Mutations at an antibody interface with a Romboutsia DUF3343 protein

The binder covers a surface of strands, loops and a helix edge on a DUF3343 domain-containing protein from Romboutsia. This surface mixes nonpolar side chains with charged ones, many of them basic. The binder is an antibody Fv whose heavy chain (HC) and light chain (LC) are each numbered sequentially. Residues marked HC or LC are the binder's, and unmarked residues are the target's. Nothing here is assayed: every structure and every effect on binding is a model's prediction.

Target sequence: MNEMYIVSFNSTHHAIRLDKLLSEASVRATTLPTPREITASCGISIRFLYDDIDKVKNTLIENSVEYKGIYKITRLENGSKKVENID

Starting design: VH: EVQLVESGGGLVQPGGSLRLSCAASGFTISDDLMHWVRQAPGKGLEWVARIYADSGSTNYADSVKGRFTISADTSKNTAYLQMNSLRAEDTAVYYCAREPFFSMPDHLDYWGQGTLVTVSS VL: DIQMTQSPSSLSASVGDRVTITCRASQDLYGTLAWYQQKPGKAPKLLIYSNSNLQSGVPSRFSGSGSGTDFTLTISSLQPEDFATYYCQQYYRNRFTFGQGTKVEIK

Structure prediction before any mutation:
Amino acid sequence: MNEMYIVSFNSTHHAIRLDKLLSEASVRATTLPTPREITASCGISIRFLYDDIDKVKNTLIENSVEYKGIYKITRLENGSKKVENID
Amino acid sequence: EVQLVESGGGLVQPGGSLRLSCAASGFTISDDLMHWVRQAPGKGLEWVARIYADSGSTNYADSVKGRFTISADTSKNTAYLQMNSLRAEDTAVYYCAREPFFSMPDHLDYWGQGTLVTVSS
Amino acid sequence: DIQMTQSPSSLSASVGDRVTITCRASQDLYGTLAWYQQKPGKAPKLLIYSNSNLQSGVPSRFSGSGSGTDFTLTISSLQPEDFATYYCQQYYRNRFTFGQGTKVEIK
């Protein structure tokens, strides 16, 4: 697997809130350390499956969860990571 | 080929300190996450610590928090576990293991052979 | 804290038997589960990740299933090299939790 989708944050409180809300909504999500390439003050990001992106976005909006951005991360052939904001 | 080789285990008295090393080859440790998992004699597996060397982020089991420190030296492609204030219940084989960064769920796909730590008077 | 309980804690079986091991989480975290095999004196070896995905190099007689709080590892036809201890493992909020293990012994 050479790509993933994450939500990053500037607030640990909001990262924990999203994690809990997605769990309660039966959305598969997991926490991971925020990649270096993303300038965010919270070191926790939430990984989700792309098929759930609309559910994730709706959860963020409906519950007023503050976040830094939604990103696609791809491992390139040379081993480096490409980080794209897809919000 | 991914390989992980632990070293630094041995006999130590309660209250003592020991540093374990995990030399990695076949991948760059800053691309993935490195773990320590231990197994007391005759017992099951117990997760100890994780480091994401790219960001320096670490996580610890409650049983070792404050006493153990996981670290990495990316120039040597090596992870470490500094164990302080050792207790008899820390006696175990200590394994290092890799968690692939581009994976869901989090799982440990490669393991080292383990190094024995014995905490005894 | 998440507790992972495996059943049974040990079992005896013959070569050719179908073996089923279950792992129960104390709550549904909508995460995924991995299964490991460990032989005496050896490091654990990953068998199954993401509930049902077979790790490369693992024989197809191993399969995983389940979701929520109940997960199953199945060995469809037990072979002599399958006598080992099996562990499940789950991840939640930066914590890794292993089940207590299931020892599969020759009958």
């Amino acid at each position: 697997m050479n790509e993933m989708y994450i939500v990053s944050f500037n607030s640990t409180h909001h990262a924990i809130r999203l994690d809990k809300l997605l769990s309660e909504a039966s959305v598969r999500a997991t926490t991971l350390p925020t990649p270096r390439e993303i300038t965010a003050s919270c070191g926790i990001s939430i990984r989700f499956l792309y098929d759930d992106i609309d559910k994730v976005k709706n959860t963020l909006i409906e519950n007023s969860v503050e976040y830094k951005g939604i990103y696609k991360i791809t491992r390139l052939e040379n081993g480096s990571k490409k980080v794209e904001n897809i919000d | 080929e991914v390989q992980l080789v632990e070293s630094g285990g041995g006999l130590v008295q309660p209250g003592g300190s020991l540093r374990l090393s995990c030399a990695a080859s076949g991948f760059t440790i800053s691309d993935d996450l490195m773990h320590w998992v231990r197994q007391a004699p005759g017992k099951g597996l117990e997760w100890v610590a994780r480091i994401y060397a790219d960001s320096g982020s670490t996580n610890y089991a409650d049983s070792v928090k404050g006493r153990f420190t996981i670290s990495a030296d990316t120039s040597k492609n090596t992870a470490y576990l500094q164990m302080n204030s050792l207790r008899a219940e820390d006696t175990a084989v200590y394994y290092c293991a890799r968690e692939p960064f581009f994976s869901m769920p989090d799982h440990l796909d490669y393991w080292g052979q383990g190094t024995l730590v014995t905490v005894s008077s | 804290d998440i507790q992972m309980t495996q059943s049974p804690s040990s079992l005896s079986a013959s070569v050719g038997d179908r073996v089923t091991i279950t792992c129960r989480a104390s709550q549904d975290l909508y995460g995924t589960l991995a299964w490991y095999q460990q032989k005496p004196g050896k490091a654990p070896k990953l068998l199954i990740y993401s509930n049902s995905n077979l790790q490369s190099g693992v024989p197809s007689r191993f399969s995983g299933s389940g979701s929520g709080t109940d997960f199953t590892l199945t060995i469809s036809s037990l072979q002599p090299e399958d006598f080992a201890t099996y562990y499940c493992q789950q991840y939640y909020r930066n914590r890794f939790t292993f089940g207590q293990g299931t020892k599969v012994e020759i009958k």

At the outset, HC CDR-H3 lies against M4, L32, R47 and their neighbours, CDR-H1 and CDR-H2 surround P33 and reach R36, R75 and K81, and LC CDR-L3 meets D19 and T31. Each round mutates the running best, initially the starting design, and is compared with it. Mutations carry forward only when the running best is replaced.

1. With Y to Q at LC position 91, predicted binding is about the same, and the starting design stays. The tyrosine hydrogen-bonds to both the backbone and side chain of T31. Glutamine keeps only the side-chain bond, which apparently suffices here.

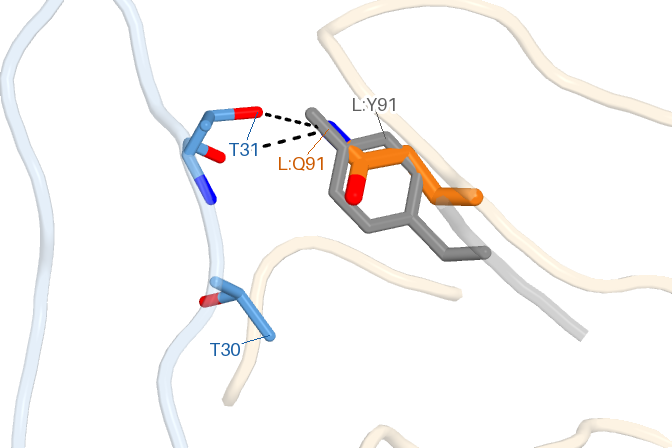
LC Y to Q at position 91 beside T30 and T31, with the old side chain gray, the new one orange and target residues blue. In every panel, a dashed line is a polar contact in that particular model; only those that persist from model to model count as bonds in the text.

2. Combining M to Y at HC position 104, Y to F at LC position 30 and Y to K at LC position 92 gives a design predicted to bind better, which becomes the running best. HC Y104 retains methionine's contacts with T30, R47 and L49 and adds hydrogen bonds to the backbone of R28 and A29. LC F30 extends its contact from S26 to S23, while LC K92 grazes D19, S23 and A29 where tyrosine has no steady partner. No single mutation can be credited.

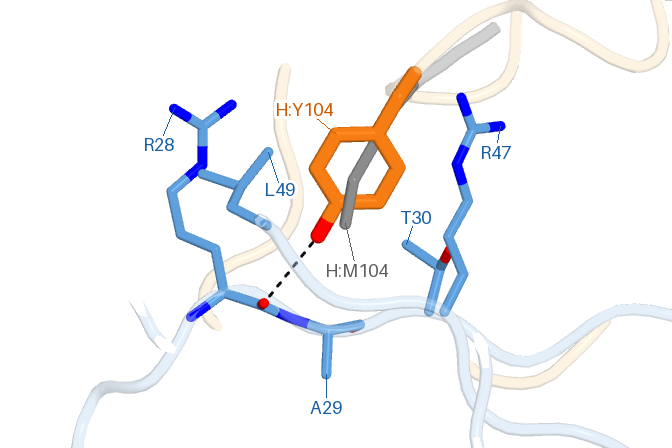
HC M to Y at position 104, with R28, A29, T30, R47 and L49.

3. After F to Y at HC position 101, the design is predicted to bind better and takes over as the running best. The ring still rests against M4, L32 and K81, now reaches P35, and gains a hydrogen bond to the backbone of P33. LC Y91 also settles against T31. The added hydroxyl probably anchors the ring without sacrificing its nonpolar contacts.

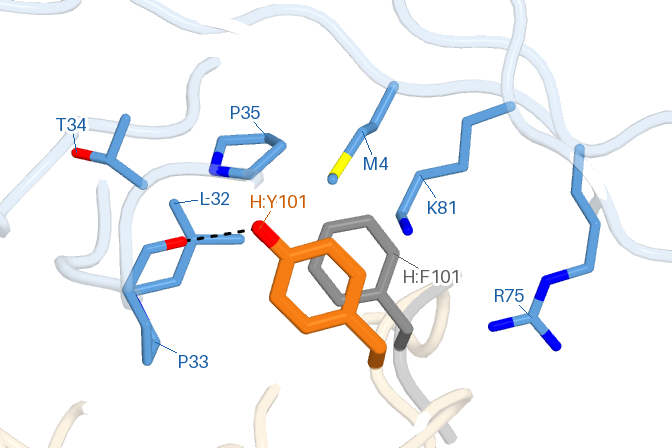
HC F to Y at position 101, near M4, L32, P33, P35 and K81.

4. Y to F at HC position 101, G to E at LC position 31 and Y to I at LC position 91 are together predicted to bind worse. The bond to the P33 backbone disappears, LC I91 loses hold of T31, and HC D54 loses its salt bridge to K81. A new salt bridge from LC E31 to R28 evidently does not compensate.

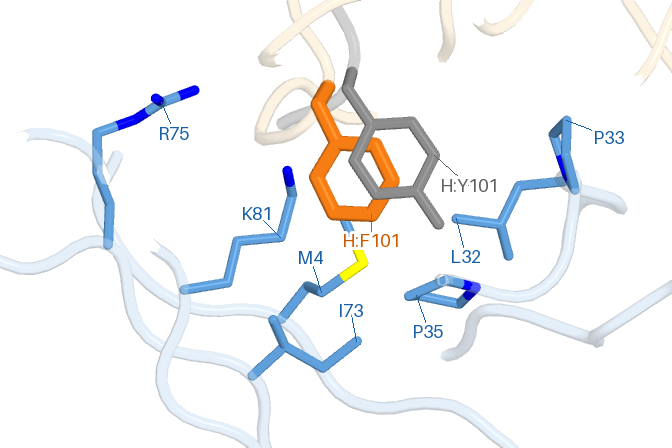
HC Y to F at position 101, near M4, L32, P33, P35 and I73.

5. A variant with HC mutations D to I at position 32, D to V at position 54 and S to N at position 55 is predicted to bind far worse. It cannot be placed reliably on the target, so its contacts are unknown. The aspartates it removes pair with R75 (HC D32) and with R36 and K81 (HC D54), making lost charge complementarity a plausible cause.

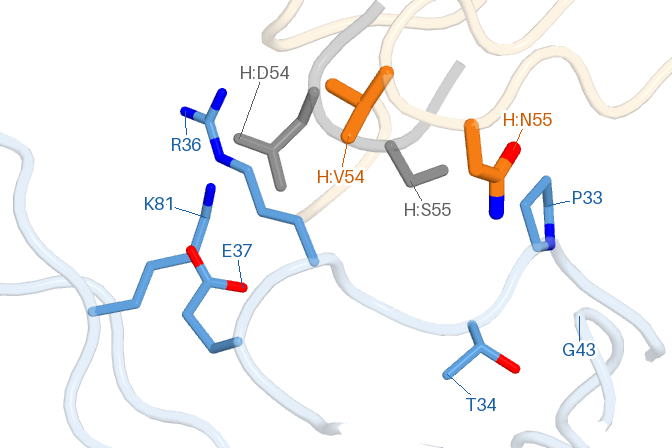
HC D to V at position 54 and S to N at position 55, near P33, T34, R36 and K81.

6. S to T at HC position 55 leaves predicted binding essentially unchanged and is not kept. Serine skims P33 and T34, whereas threonine leans on R36, and LC N94 loses its backbone hydrogen bond to T31. A small increase in size seems tolerable here.

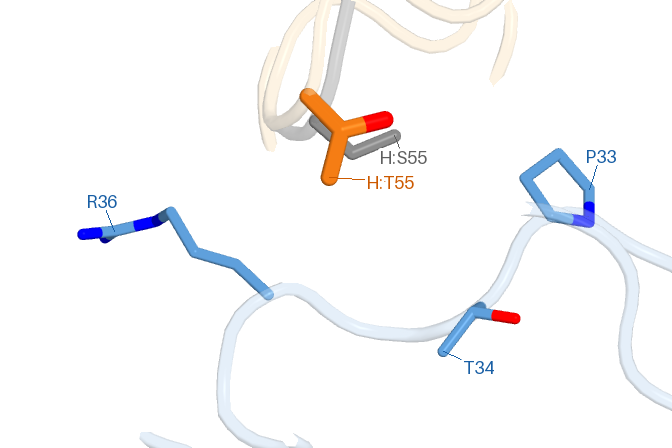
HC S to T at position 55, with P33, T34 and R36.

7. The HC mutations D to F at position 32, Y to F at position 101 and Y to L at position 104 yield a design predicted to bind far worse. HC F32 finds no steady replacement for the R75 salt bridge. HC F101 keeps only M4 and L32, and HC L104 merely brushes R47, where tyrosine covers R47 and L49. The blame cannot be apportioned among these losses.

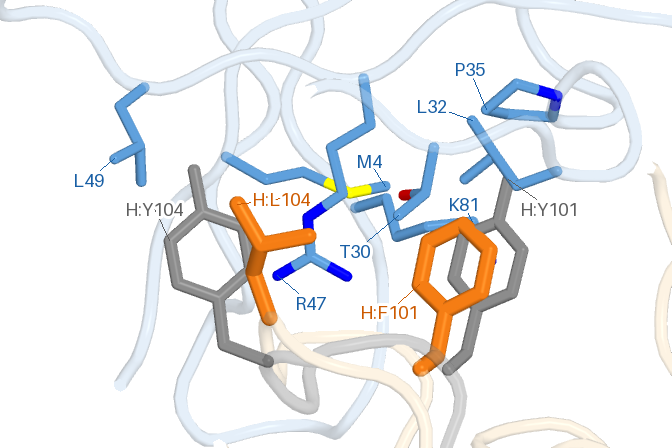
HC Y to F at position 101 and Y to L at position 104, with M4, L32, R47 and L49.

8. With S to L at HC position 55, the design is predicted to bind far worse. Like threonine, leucine meets R36 and costs LC N94 its backbone bond to T31, but LC Y91 also stops packing against T31. The larger side chain may shift the whole binder, although the contacts hardly explain so large a penalty.

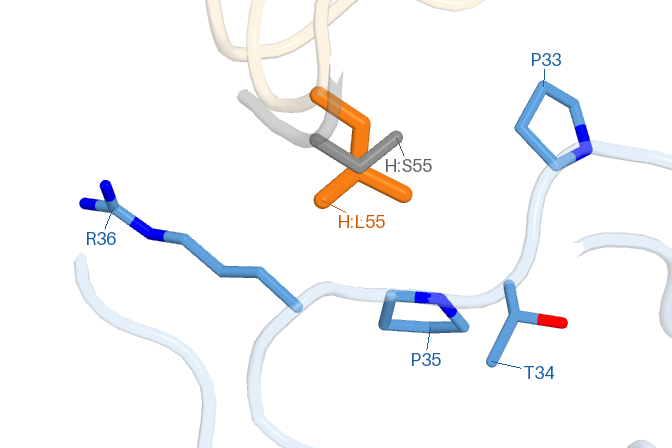
HC S to L at position 55, with P33, T34, P35 and R36.

9. D to L at HC position 54, S to M at HC position 57 and R to H at LC position 93 make a variant predicted to bind far worse. HC L54 still touches R36 but cannot form salt bridges with it or K81, and HC M57 simply keeps serine's contact with P33. LC H93 trades a salt bridge to D19 for a hydrogen bond. The HC D32–R75, HC Y52–K81 and LC Y91–T31 contacts also suffer, suggesting a widely loosened interface.

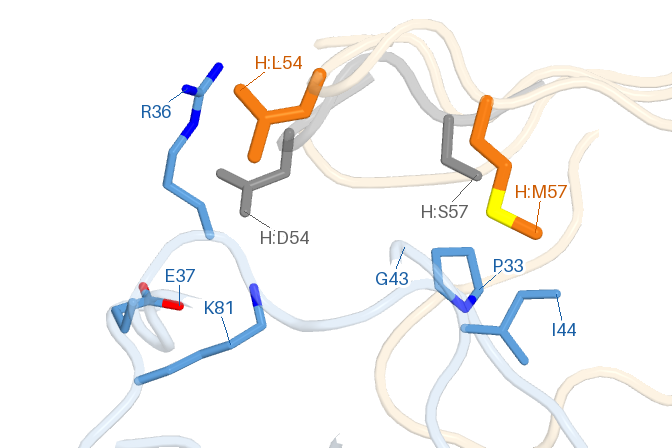
HC D to L at position 54 and S to M at position 57, near P33, R36, E37 and K81.

10. F to E at HC position 102 is predicted to bind far worse, and no dependable binding arrangement emerges. The phenylalanine nestles among N2, E3, M4, I73, T74, R75 and K81. Despite the basic neighbours, this site appears to need a broad nonpolar ring, and a carboxylate would be costly to bury.

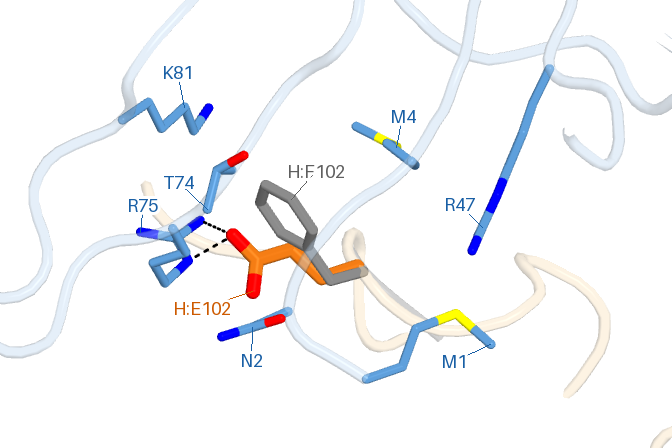
HC F to E at position 102, among N2, M4, T74, R75 and K81.

11. For Y to F at HC position 104, predicted binding holds level, and tyrosine stays. Phenylalanine keeps R47 and L49 and also lies along R28, A29 and T30, while LC N94 loses its backbone bond to T31. The hydroxyl therefore seems dispensable at this position.

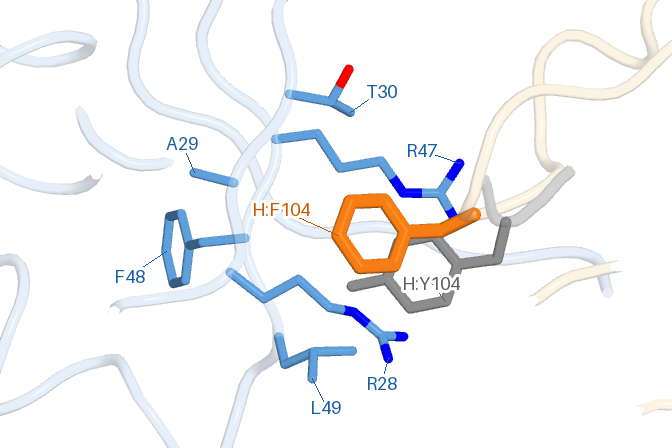
HC Y to F at position 104, with R28, A29, T30, R47 and L49.

12. Changing S to R at HC position 57 gives a design predicted to bind worse. Arginine keeps the contact with P33 and adds G43, so the contacts do not explain the decline. Its bulk or positive charge may suit this largely basic surface poorly.

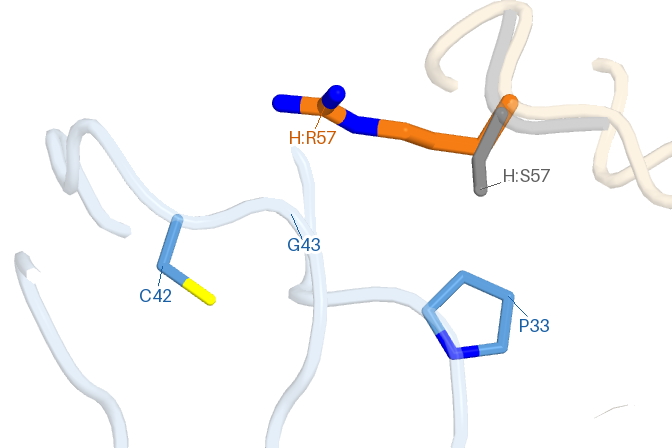
HC S to R at position 57, with P33, C42 and G43.

13. With Y to M at HC position 104, Y to E at LC position 91 and R to N at LC position 93, the variant is predicted to bind worse. HC M104 has no steady contact in place of the ring's with R47 and L49. LC E91 gives up the hydrogen bonds to T31, and LC N93 the salt bridge to D19, each only skirting its former partner. Any of these losses could contribute.

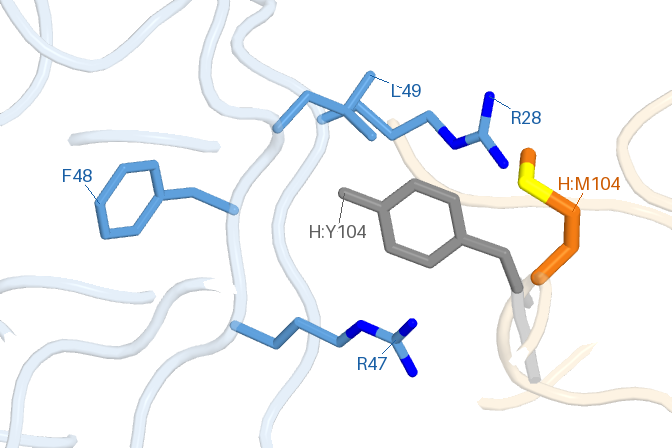
HC Y to M at position 104, near R28, R47 and L49.

14. D to H at HC position 31, F to L at LC position 30 and S to T at LC position 50 make no appreciable difference to predicted binding and are set aside. HC H31 turns a glancing contact into a hydrogen bond with the G79 backbone and contact with S80. LC L30 exchanges S23 for R28, which it bonds through its backbone. LC T50 drifts from R28, and the HC D32–R75 salt bridge is lost, so gains and losses may cancel.

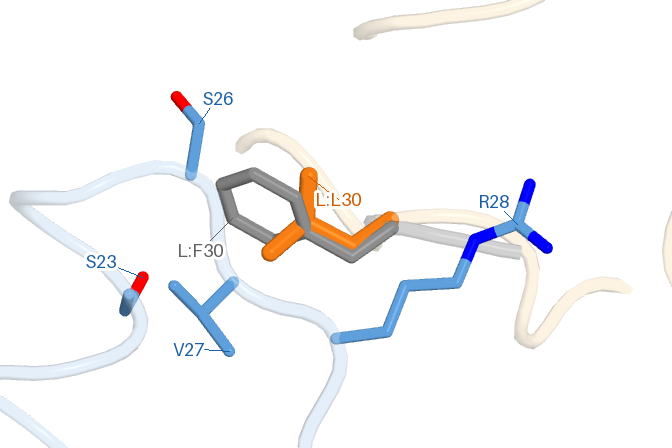
LC F to L at position 30, with S23, S26, V27 and R28.

15. D to S at HC position 54 is predicted to bind worse. Serine scarcely reaches R36 and forfeits the salt bridges to R36 and K81, while the HC D32–R75 bridge and LC Y91's packing against T31 also lapse. This single mutation suggests that the aspartate's attractions outweigh its closeness to the like-charged E37.

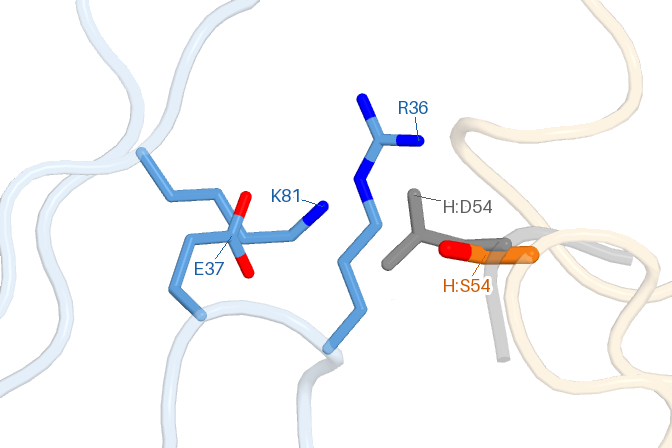
HC D to S at position 54, with R36, E37 and K81.

16. The combination of D to T at HC position 54, S to D at HC position 57 and N to L at LC position 94 is predicted to bind far worse. HC T54 touches R36 without salt bridges, and HC D57, only brushing P33 and G43, does not restore them. LC L94 swaps hydrogen bonds to T31 for contact with I44, and HC D32 again releases R75. An acid apparently has to be precisely placed to help.

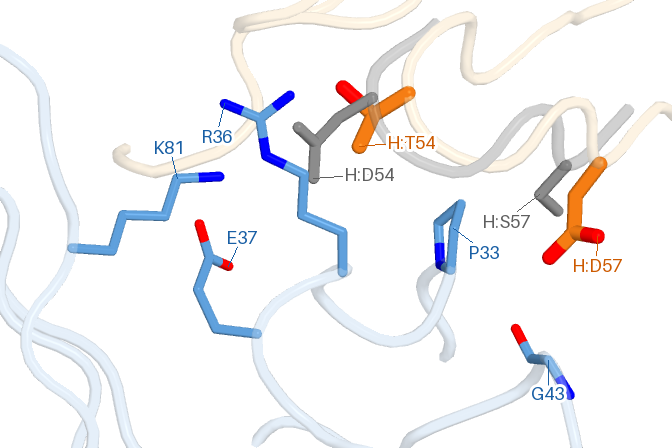
HC D to T at position 54 and S to D at position 57, near P33, R36, G43 and K81.

17. Given D to S at HC position 54, Y to N at HC position 101 and K to N at LC position 92, the design is predicted to bind far worse. Its position on the target is too uncertain to assign contacts. The decline exceeds that from HC S54 alone, plausibly because asparagine cannot replace the ring against M4, L32 and P35. LC K92 makes only faint contacts, but its mutation may contribute.

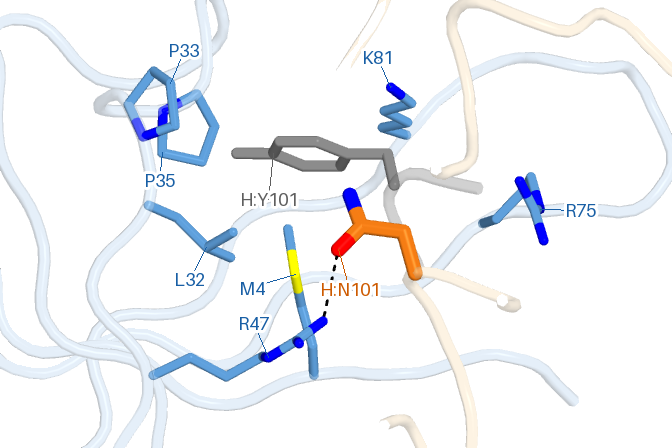
HC Y to N at position 101, near M4, L32, P33, P35 and K81.

18. Y to F at HC position 52, S to N at LC position 50 and N to F at LC position 94 produce a design predicted to bind better, the new running best. HC F52 stays against P33 but loses the hydrogen bond to K81, and LC N50 converts a slight contact with R28 into a hydrogen bond. LC F94 replaces hydrogen bonds to T31 with a ring spanning T31 and I44. Either LC gain could account for the improvement, but neither is tested alone.

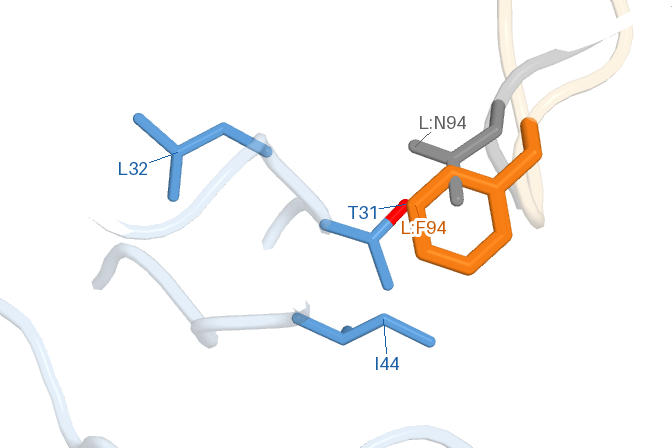
LC N to F at position 94, with T31, L32 and I44.

The design from round 18 is the best overall. It has a confidently modelled interface and is predicted to bind far better than the start, from which it differs by HC F52, Y101 and Y104 and LC F30, N50, K92 and F94.

Final design: VH: EVQLVESGGGLVQPGGSLRLSCAASGFTISDDLMHWVRQAPGKGLEWVARIFADSGSTNYADSVKGRFTISADTSKNTAYLQMNSLRAEDTAVYYCAREPYFSYPDHLDYWGQGTLVTVSS VL: DIQMTQSPSSLSASVGDRVTITCRASQDLFGTLAWYQQKPGKAPKLLIYNNSNLQSGVPSRFSGSGSGTDFTLTISSLQPEDFATYYCQQYKRFRFTFGQGTKVEIK

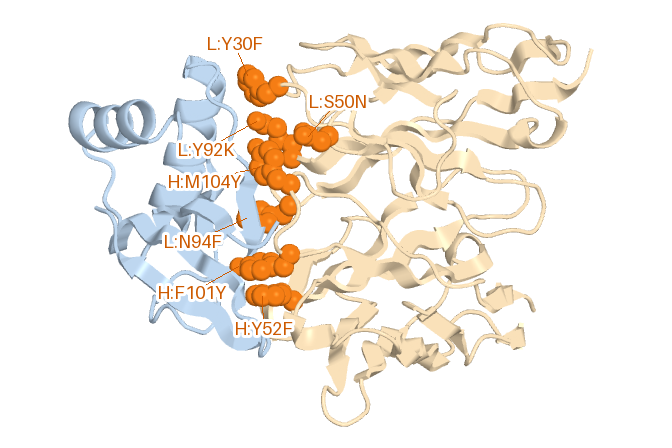
The final complex, with the target pale blue, the binder pale orange and side chains that differ from the start as orange spheres.

The predictions favor an aromatic core in CDR-H3: tyrosine at HC 101 to cover M4 and L32 and bond to the P33 backbone, phenylalanine at HC 102 among M4, I73 and R75, and either ring at HC 104 against R47. Beside this core, they favor aspartate at HC 54 for R36 and K81, serine or threonine at HC 55, and serine at HC 57. At LC 91, tyrosine or glutamine supplies a hydrogen bond to T31. Phenylalanine at LC 30 and 94 and asparagine at LC 50 suit the periphery, though their support comes only from combined mutations. The changes to avoid, on these predictions, are a carboxylate at HC 102, loss of the acid at HC 54, leucine at HC 55, arginine at HC 57 and, less certainly, nonaromatic side chains at HC 101 or 104.